Side-chain recognition between a minibinder and a Sporosarcina anti-sigma factor antagonist

The binder covers a largely helical surface of its target, an anti-sigma factor antagonist from Sporosarcina. Leucine, isoleucine, methionine and phenylalanine give this surface a nonpolar middle, while loops and charged side chains line its edges. The binder is a 66-residue miniprotein with three helices.

Target sequence: MADIEILDNGILVATLRGELDNHKANRIRTQISASIFTGQVRAVIWNLEGLGFMDSAGIGLILGRMRDLAPTGGETLILNPSTTMEKIFNFSGLGPNIRHCTVDMAIGEIGGVLHEQ

Starting binder: SDDELEEFFSKFKEELEKNGPGFDFRKYISEFLKEIVEDPEEFDRYFDMLMDLYEEFEEELEAEAA

Predicted complex (target, then binder):
Amino acid sequence: MADIEILDNGILVATLRGELDNHKANRIRTQISASIFTGQVRAVIWNLEGLGFMDSAGIGLILGRMRDLAPTGGETLILNPSTTMEKIFNFSGLGPNIRHCTVDMAIGEIGGVLHEQ
Amino acid sequence: SDDELEEFFSKFKEELEKNGPGFDFRKYISEFLKEIVEDPEEFDRYFDMLMDLYEEFEEELEAEAA
């Protein structure tokens, strides 16, 4: 259960719901990797609000796409993880990528950085 | 190999070394999760998740050494 939306400004929003398993993670990986290669995806927003659990493949999915974005300076935001997942992410150094906000607010944050002049 | 997995676990290893001798990653993960997870079912799921990630990391290292 995943929705992928690519906005005109190159922001990809991945909304994950229910539970993420190996099969779903691989399908999402393929879809996002293609979007990075063929589109001008400059940032990825992971909306985890509806996600109950993420297995090891899901963690690898997020980390791998962060690596894919690094050469272009692309940003990654992780929205509304469960309390347990947030603590795991914070311990693993992903705390700066976490936000507790709506998707629209996260999109504005990335766009707001571009508007600082 | 998977540089992202190595970075993910570097902080876990660092914390384990700070806490003393007798490295036991499985025990460390259990104690870490006991502090942050109250639901036993969620504890088991997150423990399995972290151990799966760690085993993948170890397999990469063992393949290199062999």

Every structure described here, and every gain, loss or tie, is a computational estimate rather than a measurement. Replacements are always in the binder, and each mutant is made from and compared with the incumbent, the best design up to that point.

1. R45K and L53I both alter helix 3, where R45 forms a salt bridge with target E19 and rests on target F53, and binder L53 lies against target S56 and I59. The mutant underperforms the starting design in silico by a wide margin, and no reliable complex is predicted. Lysine keeps the charge but lacks arginine's flat, multiply hydrogen-bonding tip, while isoleucine branches closer to the backbone than leucine. Either change could matter.

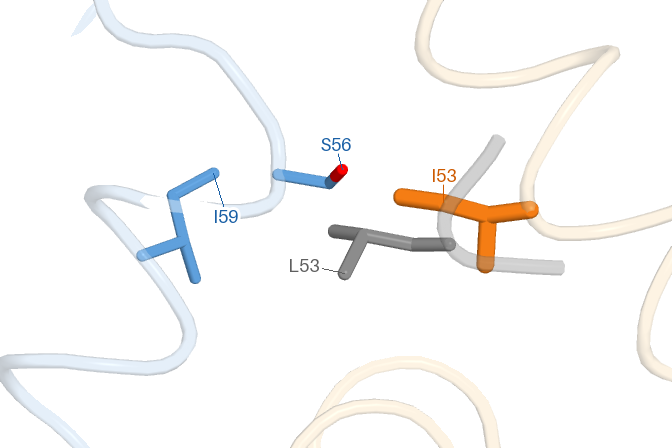
L53I beside target S56 and I59, with the old side chain in gray, the new one in orange and target residues in blue, as in all the close-ups. The close-ups each come from a single predicted structure, whose polar contacts are dashed; only those that persist from model to model count as bonds in the text.

2. K11D replaces a helix 1 lysine that leans on target F91, and L33N a helix 2 leucine that grazes target I88. The pair is computed to be strongly unfavorable, and the binder's placement becomes uncertain. Both new side chains are short and polar, so they probably make poor neighbors for these nonpolar target residues.

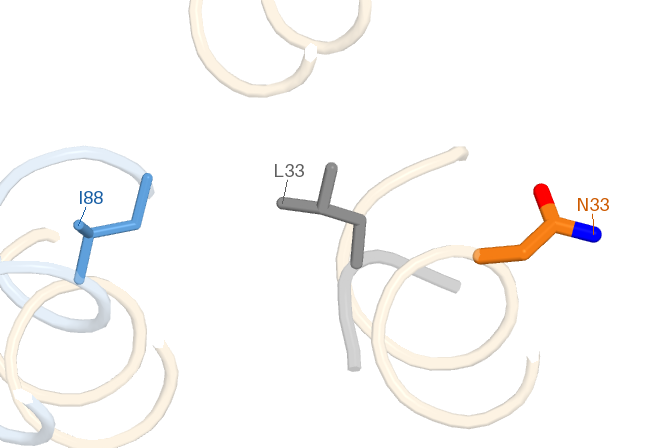
L33N near target I88, with the mutant superimposed on the earlier design's pose.

3. L50Y and L53T exchange two helix 3 leucines, the first just reaching target I88 and the second contacting target S56 and I59. By the score the mutant is far inferior, with no dependable binding geometry. Tyrosine may crowd its surroundings, and threonine offers less nonpolar surface, but the two effects cannot be separated.

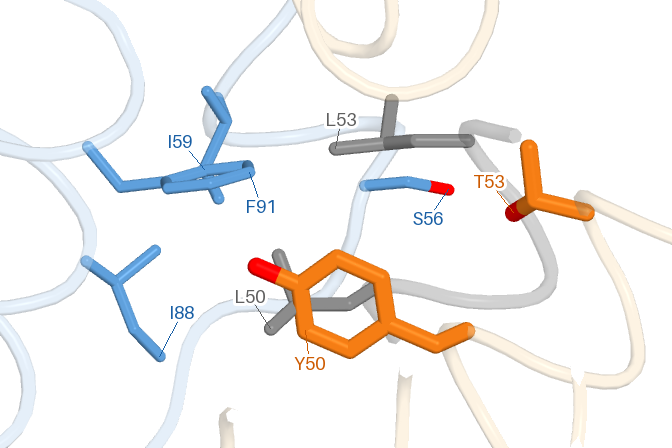
L50Y and L53T with target S56, I59, I88 and F91.

4. F8D removes a helix 1 ring that sits against target I59, L63 and S92, while L33E replaces the leucine bordering target I88. The combination is computed to be highly unfavorable and yields no trustworthy pose. Carboxylates are costly to remove from water, and these mostly nonpolar neighbors would offer little compensation. The starting design remains the incumbent.

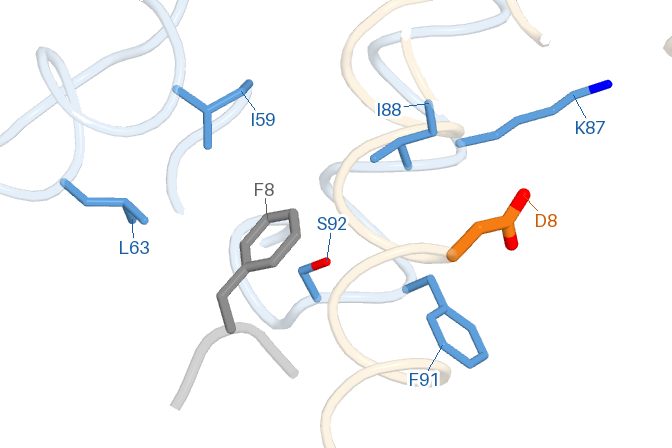
F8D, overlaid on the earlier design's pose, among target I59, L63, K87, I88, F91 and S92.

5. D3E lies in the N-terminal loop and E7P early in helix 1, and neither original residue has a lasting contact with the target. The mutant outperforms the incumbent in silico and takes its place. P7 meets target L63 and S92, and E3 brushes target R67. Binder F8 extends its contacts to target I88 and F91, M49 trades target M85 for I88, and E4 leaves target L63 and R67. Proline is well tolerated at the beginning of a helix, and here it may add nonpolar surface while helping to seat F8, although its share of the gain is not isolated.

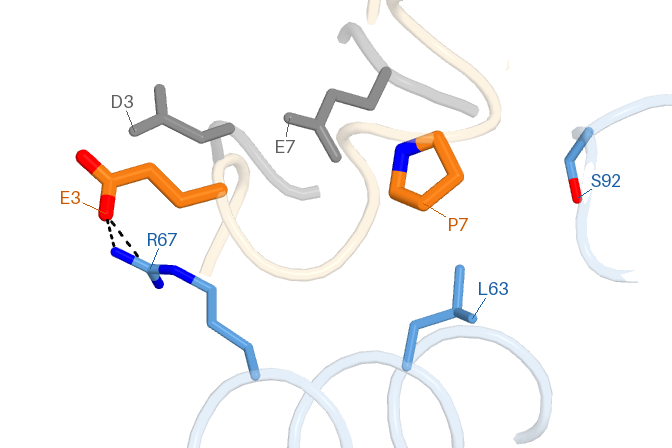
E7P and D3E with target L63, R67 and S92.

6. E4W changes a loop glutamate that now lies against target G64, and F12Y adds a hydroxyl to a helix 1 ring touching target F91. The result is inferior by the score. W4 reaches target M66 and R67, and binder I29 comes against target F91, but Y12 has no persistent target contact. Giving up an acid near the target's arginines may cost more than the large indole returns, though the tyrosine could also contribute.

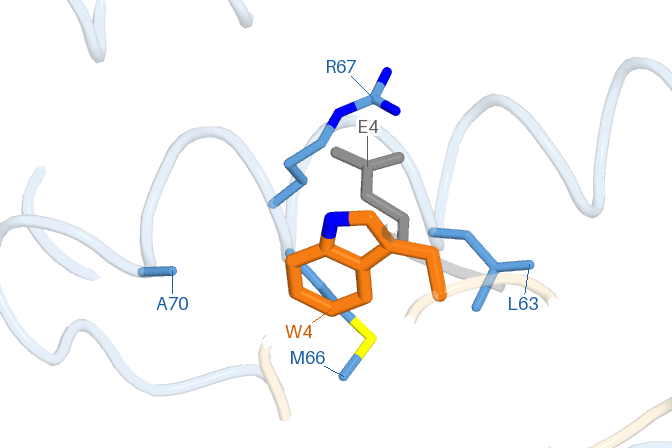
E4W near target L63, M66, R67 and A70, with the old binder superimposed on the new pose.

7. D2S and L5K both fall in the N-terminal loop, where D2 makes no regular target contact and L5 touches target I59. This pair is computed to be favorable, and both replacements are carried forward. S2 also stays clear of the target, while K5 lies against target G60. The contacts alone do not explain the gain, though lysine's long chain could rest on the surface and still leave its charge in water.

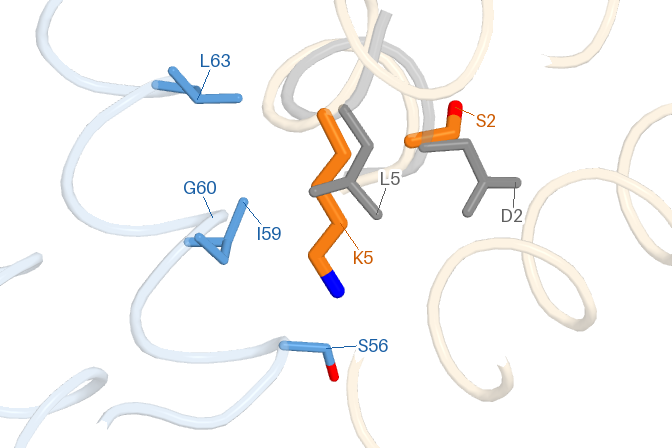
L5K and D2S with target S56, I59, G60 and L63.

8. Y28H and F32L alter two aromatic residues of helix 2. Both contact target F91, and F32 also contacts target I88. The mutant underperforms badly in silico. H28 no longer holds a target contact and L32 keeps only F91, although binder V37 gains target T84. The smaller side chains probably leave this nonpolar patch less completely covered.

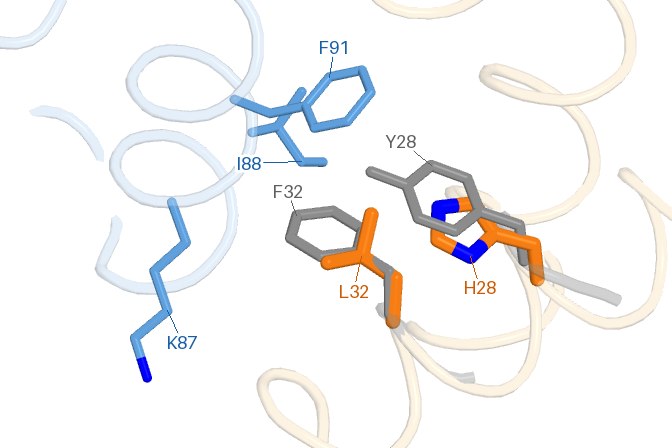
F32L and Y28H beside target K87, I88 and F91.

9. E4D shortens a loop acid that, in the incumbent, pairs with target R29 and R65 and touches target G64. E15I replaces a helix 1 glutamate with no stable target partner. Superior by the score, this mutant becomes the incumbent. D4 forms a salt bridge with target R67, while binder E3 pairs with target R29 and R65. I15 joins the side chains around target F91, and binder E42 gains a hydrogen bond to target T84. Better charge pairing and fuller burial of F91 are both plausible causes.

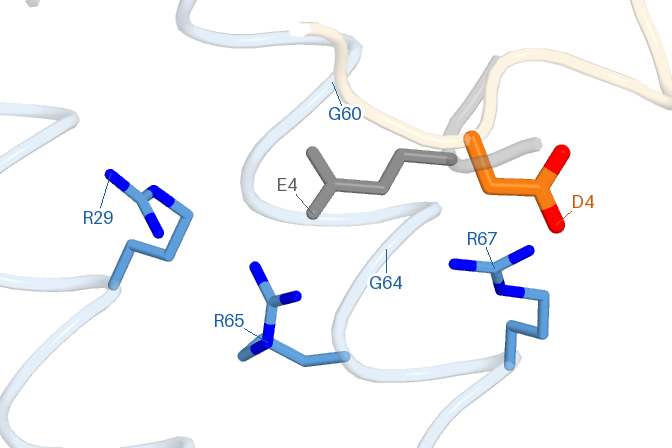
E4D with target R29, G60, G64, R65 and R67.

10. F12N replaces one of the rings against target F91, and V37T a loop valine at the fringe of target T84. The computed effect is very unfavorable. Neither new residue keeps a steady hold on the target, and the binder shifts: K5 leaves target G60, and F8 leaves target I59 and L63. New contacts, including a salt bridge from binder E6 to target R67 and a hydrogen bond from K11 to the backbone of target F91, do not make up the loss. The ring at position 12 may help keep helix 1 in register.

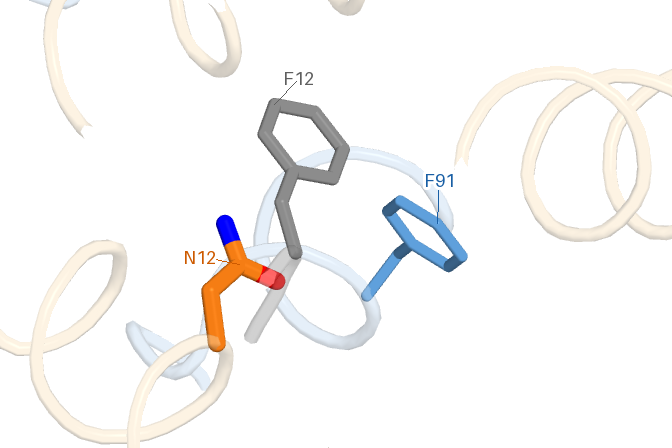
F12N next to target F91.

11. F8S removes the ring that now spans target I59, L63, I88, F91 and S92, and E42Q neutralizes the helix 3 acid hydrogen-bonded to target T84. In silico the mutant underperforms severely. The pose moves, leaving S8 only just touching target S92 and G93, and Q42 skimming target F53. Binder D52 gains a hydrogen bond to target S56, but F32 loses target I88 and M49 loses target I59. Serine presumably cannot fill the space the ring occupied, and the lost T84 bond may add to the cost.

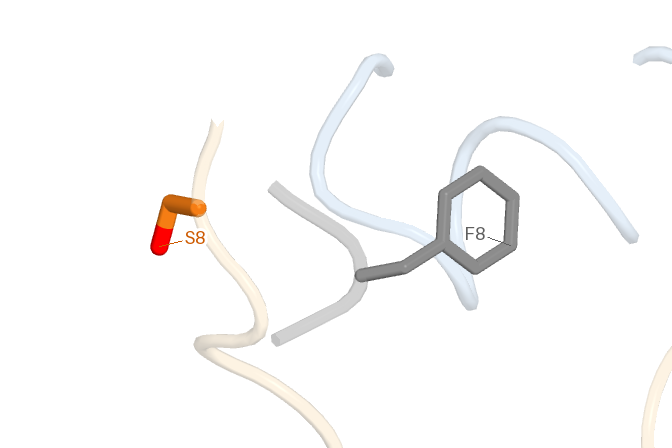
F8S, with the old binder superimposed on the new pose and no target residue near enough to be drawn.

12. K11P in helix 1 and Y28W in helix 2 change two neighbors of target F91. The mutant is markedly inferior by the score. Both new residues still touch F91, yet binder F32 separates from target I88 and M49 from target I59. Unlike position 7, position 11 lies well into the helix, where proline would break backbone hydrogen bonding. The bulkier tryptophan could also disturb the fit.

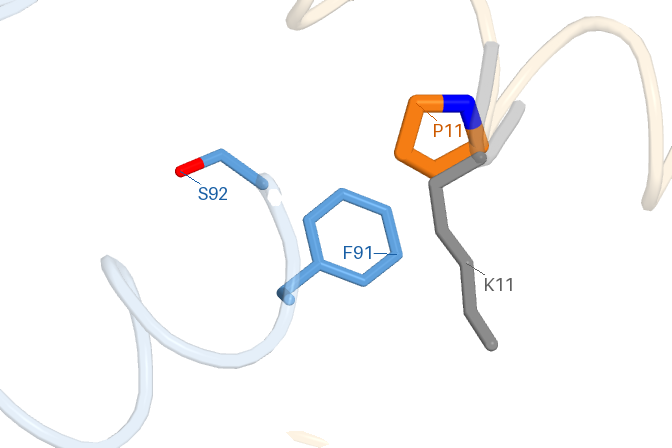
K11P beside target F91 and S92.

13. E3D shortens the loop glutamate that touches target G60 and bridges to target R29 and R65, while K11G removes the side chain leaning on target F91. Together they are computed to be strongly unfavorable. D3 pairs with target R67 instead, G11 scarcely meets F91, and binder Y28 and F32 both lose F91. Fresh contacts from D4 to target G60 and P7 to target S92 do not compensate. Aspartate may lack the reach needed at position 3, and glycine probably loosens the helix.

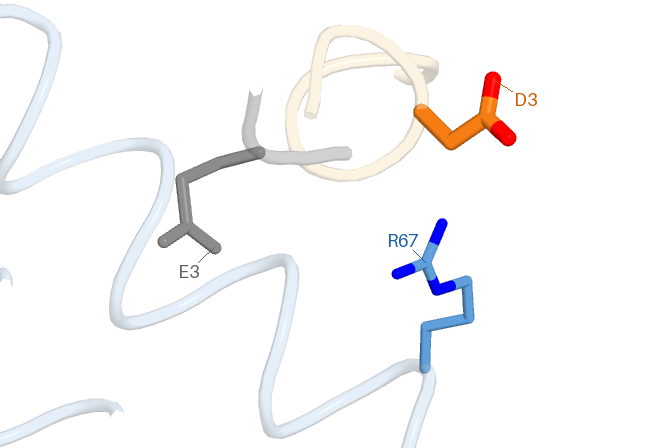
E3D near target R67, with the old binder overlaid on the new pose.

14. D4N takes the charge from the loop residue paired with target R67, and M49F puts a ring in place of the helix 3 methionine lying across target D55, S56, I59 and I88. The mutant falls far below the incumbent by the score. N4 has no salt bridge and only skims target L63, G64 and R67. F49 keeps the methionine's partners and P7 gains target S92, but the bond from binder E42 to target T84 disappears. The missing charge is a likely cause, and a rigid ring may also fit less well than a flexible methionine.

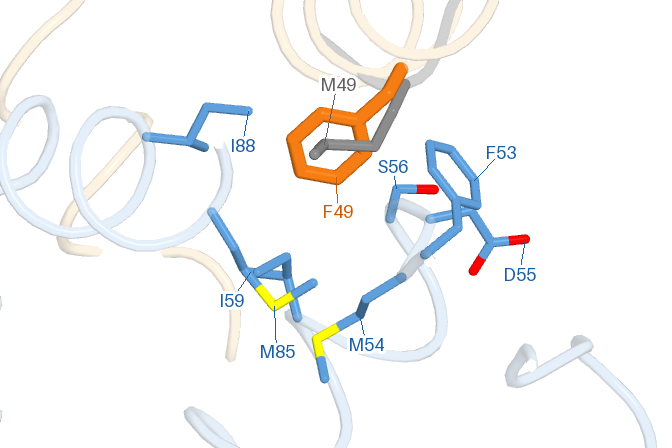
M49F among target F53, M54, D55, S56, I59, M85 and I88.

15. F8V shrinks the helix 1 residue spanning target I59, L63, I88, F91 and S92. Y46F removes the hydroxyl from a helix 3 ring set against target F53, T84, M85 and I88. The mutant underperforms in silico. F46 retains all of the tyrosine's partners, and binder E3 adds a backbone hydrogen bond with target R67, but V8 reaches only target S92. The contacts suggest that valine, though nonpolar, is too small here.

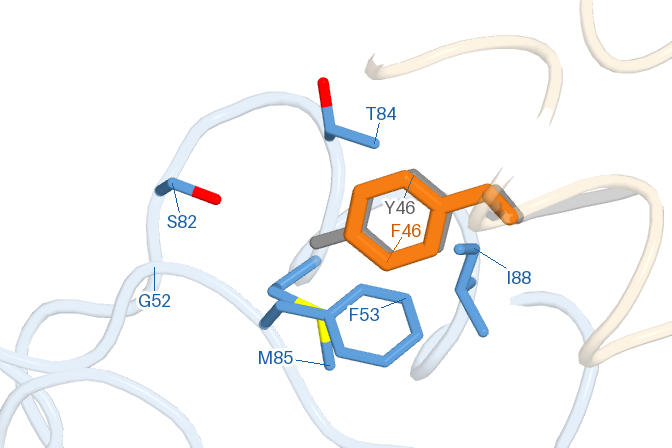
Y46F with target G52, F53, S82, T84, M85 and I88.

16. F8V again replaces that broadly contacting ring, now alongside L53I at the helix 3 leucine touching target S56 and I59. This combination is computed to be unfavorable. I53 keeps both partners, while V8 again meets only target S92. Binder D4 gains a salt bridge to target R29, but F32 loses target I88 and Y46 loses target M85. The similar declines of mutants 15 and 16 point to their shared valine, although it is never tested alone.

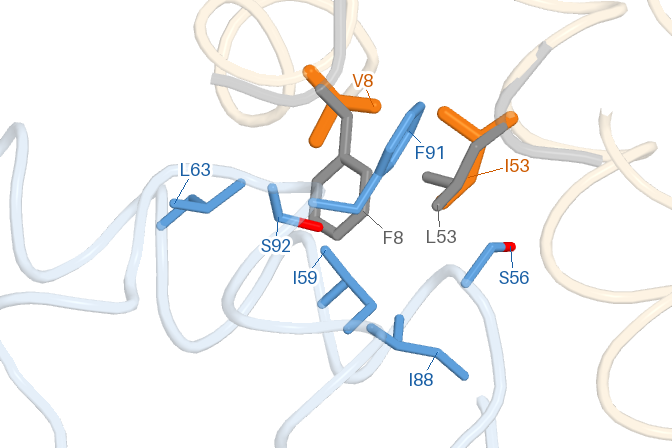
F8V and L53I with target S56, I59, L63, I88, F91 and S92.

17. Y28M replaces a helix 2 ring against target F91, and V37S the loop valine that grazes target T84. The pair is computed to be roughly neutral, and the incumbent stands. M28 and S37 preserve those contacts, with additions from binder E3 to target R67, D4 to target G60 and I36 to target T84. Position 28 apparently need not be aromatic, and position 37 seems to tolerate a small polar residue.

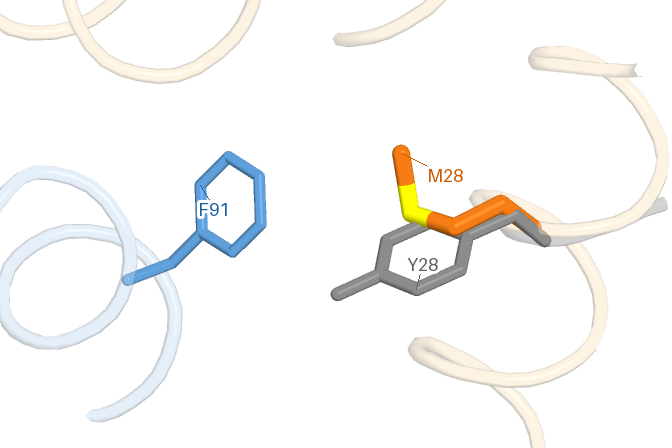
Y28M beside target F91.

18. F12Y adds a hydroxyl to the helix 1 ring touching target F91, and L50M alters the helix 3 leucine at the edge of target I88. By the score the mutant is about level with the incumbent, so neither replacement is kept. Y12 retains F91, unlike in mutant 6, and M50 reaches both target I88 and F91. Binder D4 gains a salt bridge to target R65 and L33 settles against target I88, while M49 loses target S56. Tyrosine thus appears acceptable in this setting, and the extra contacts bring no clear benefit.

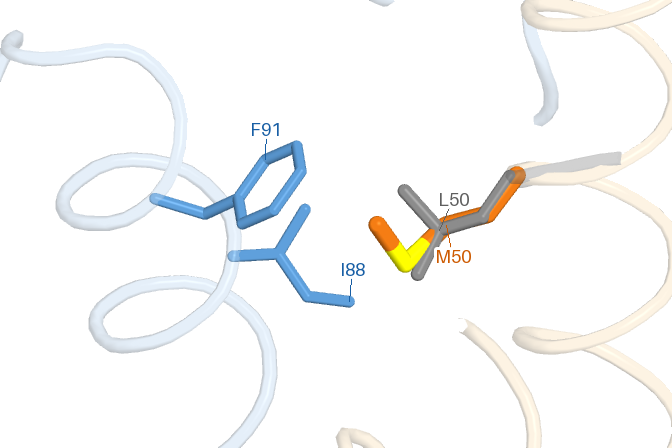
L50M with target I88 and F91.

The best design overall is mutant 9, which carries D2S, D3E, E4D, L5K, E7P and E15I. It is far superior to the starting design by the score, and its interface is predicted with confidence.

Final binder: SSEDKEPFFSKFKEILEKNGPGFDFRKYISEFLKEIVEDPEEFDRYFDMLMDLYEEFEEELEAEAA

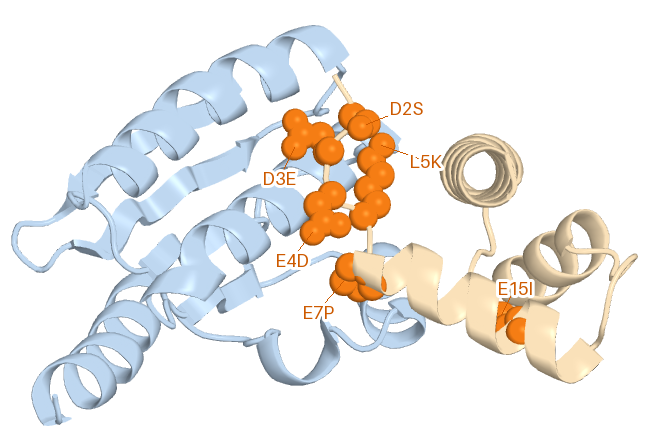
The whole final complex, with the target in pale blue, the binder in pale orange and the side chains that differ from the start as orange spheres.

The predictions favor a binder that covers the target's nonpolar middle closely. Phenylalanine at binder position 8 spans the surface from target I59 and L63 to I88 and F91, with P7 beside it at the start of the helix. Target F91 is surrounded by the hydrocarbon parts of binder K11, F12, I15, Y28 and F32, and tyrosine at 12 or methionine at 28 appears tolerable. On helix 3, an aromatic ring at 46 and aliphatic side chains at 49 and 53 cover the region around target F53, S56, I59 and I88.

At the edges, the predictions favor complementary polar groups: glutamate at binder position 3 for target R29 and R65, aspartate at 4 for target R67, glutamate at 42 for target T84, and arginine at 45 for target E19. They weigh against small or polar residues at 8, a short polar residue at 12, shrinking 28 and 32 together, proline, glycine or aspartate at 11, and loss of the acid at 4. Because every replacement was tested as part of a pair, these preferences for individual positions remain inferences.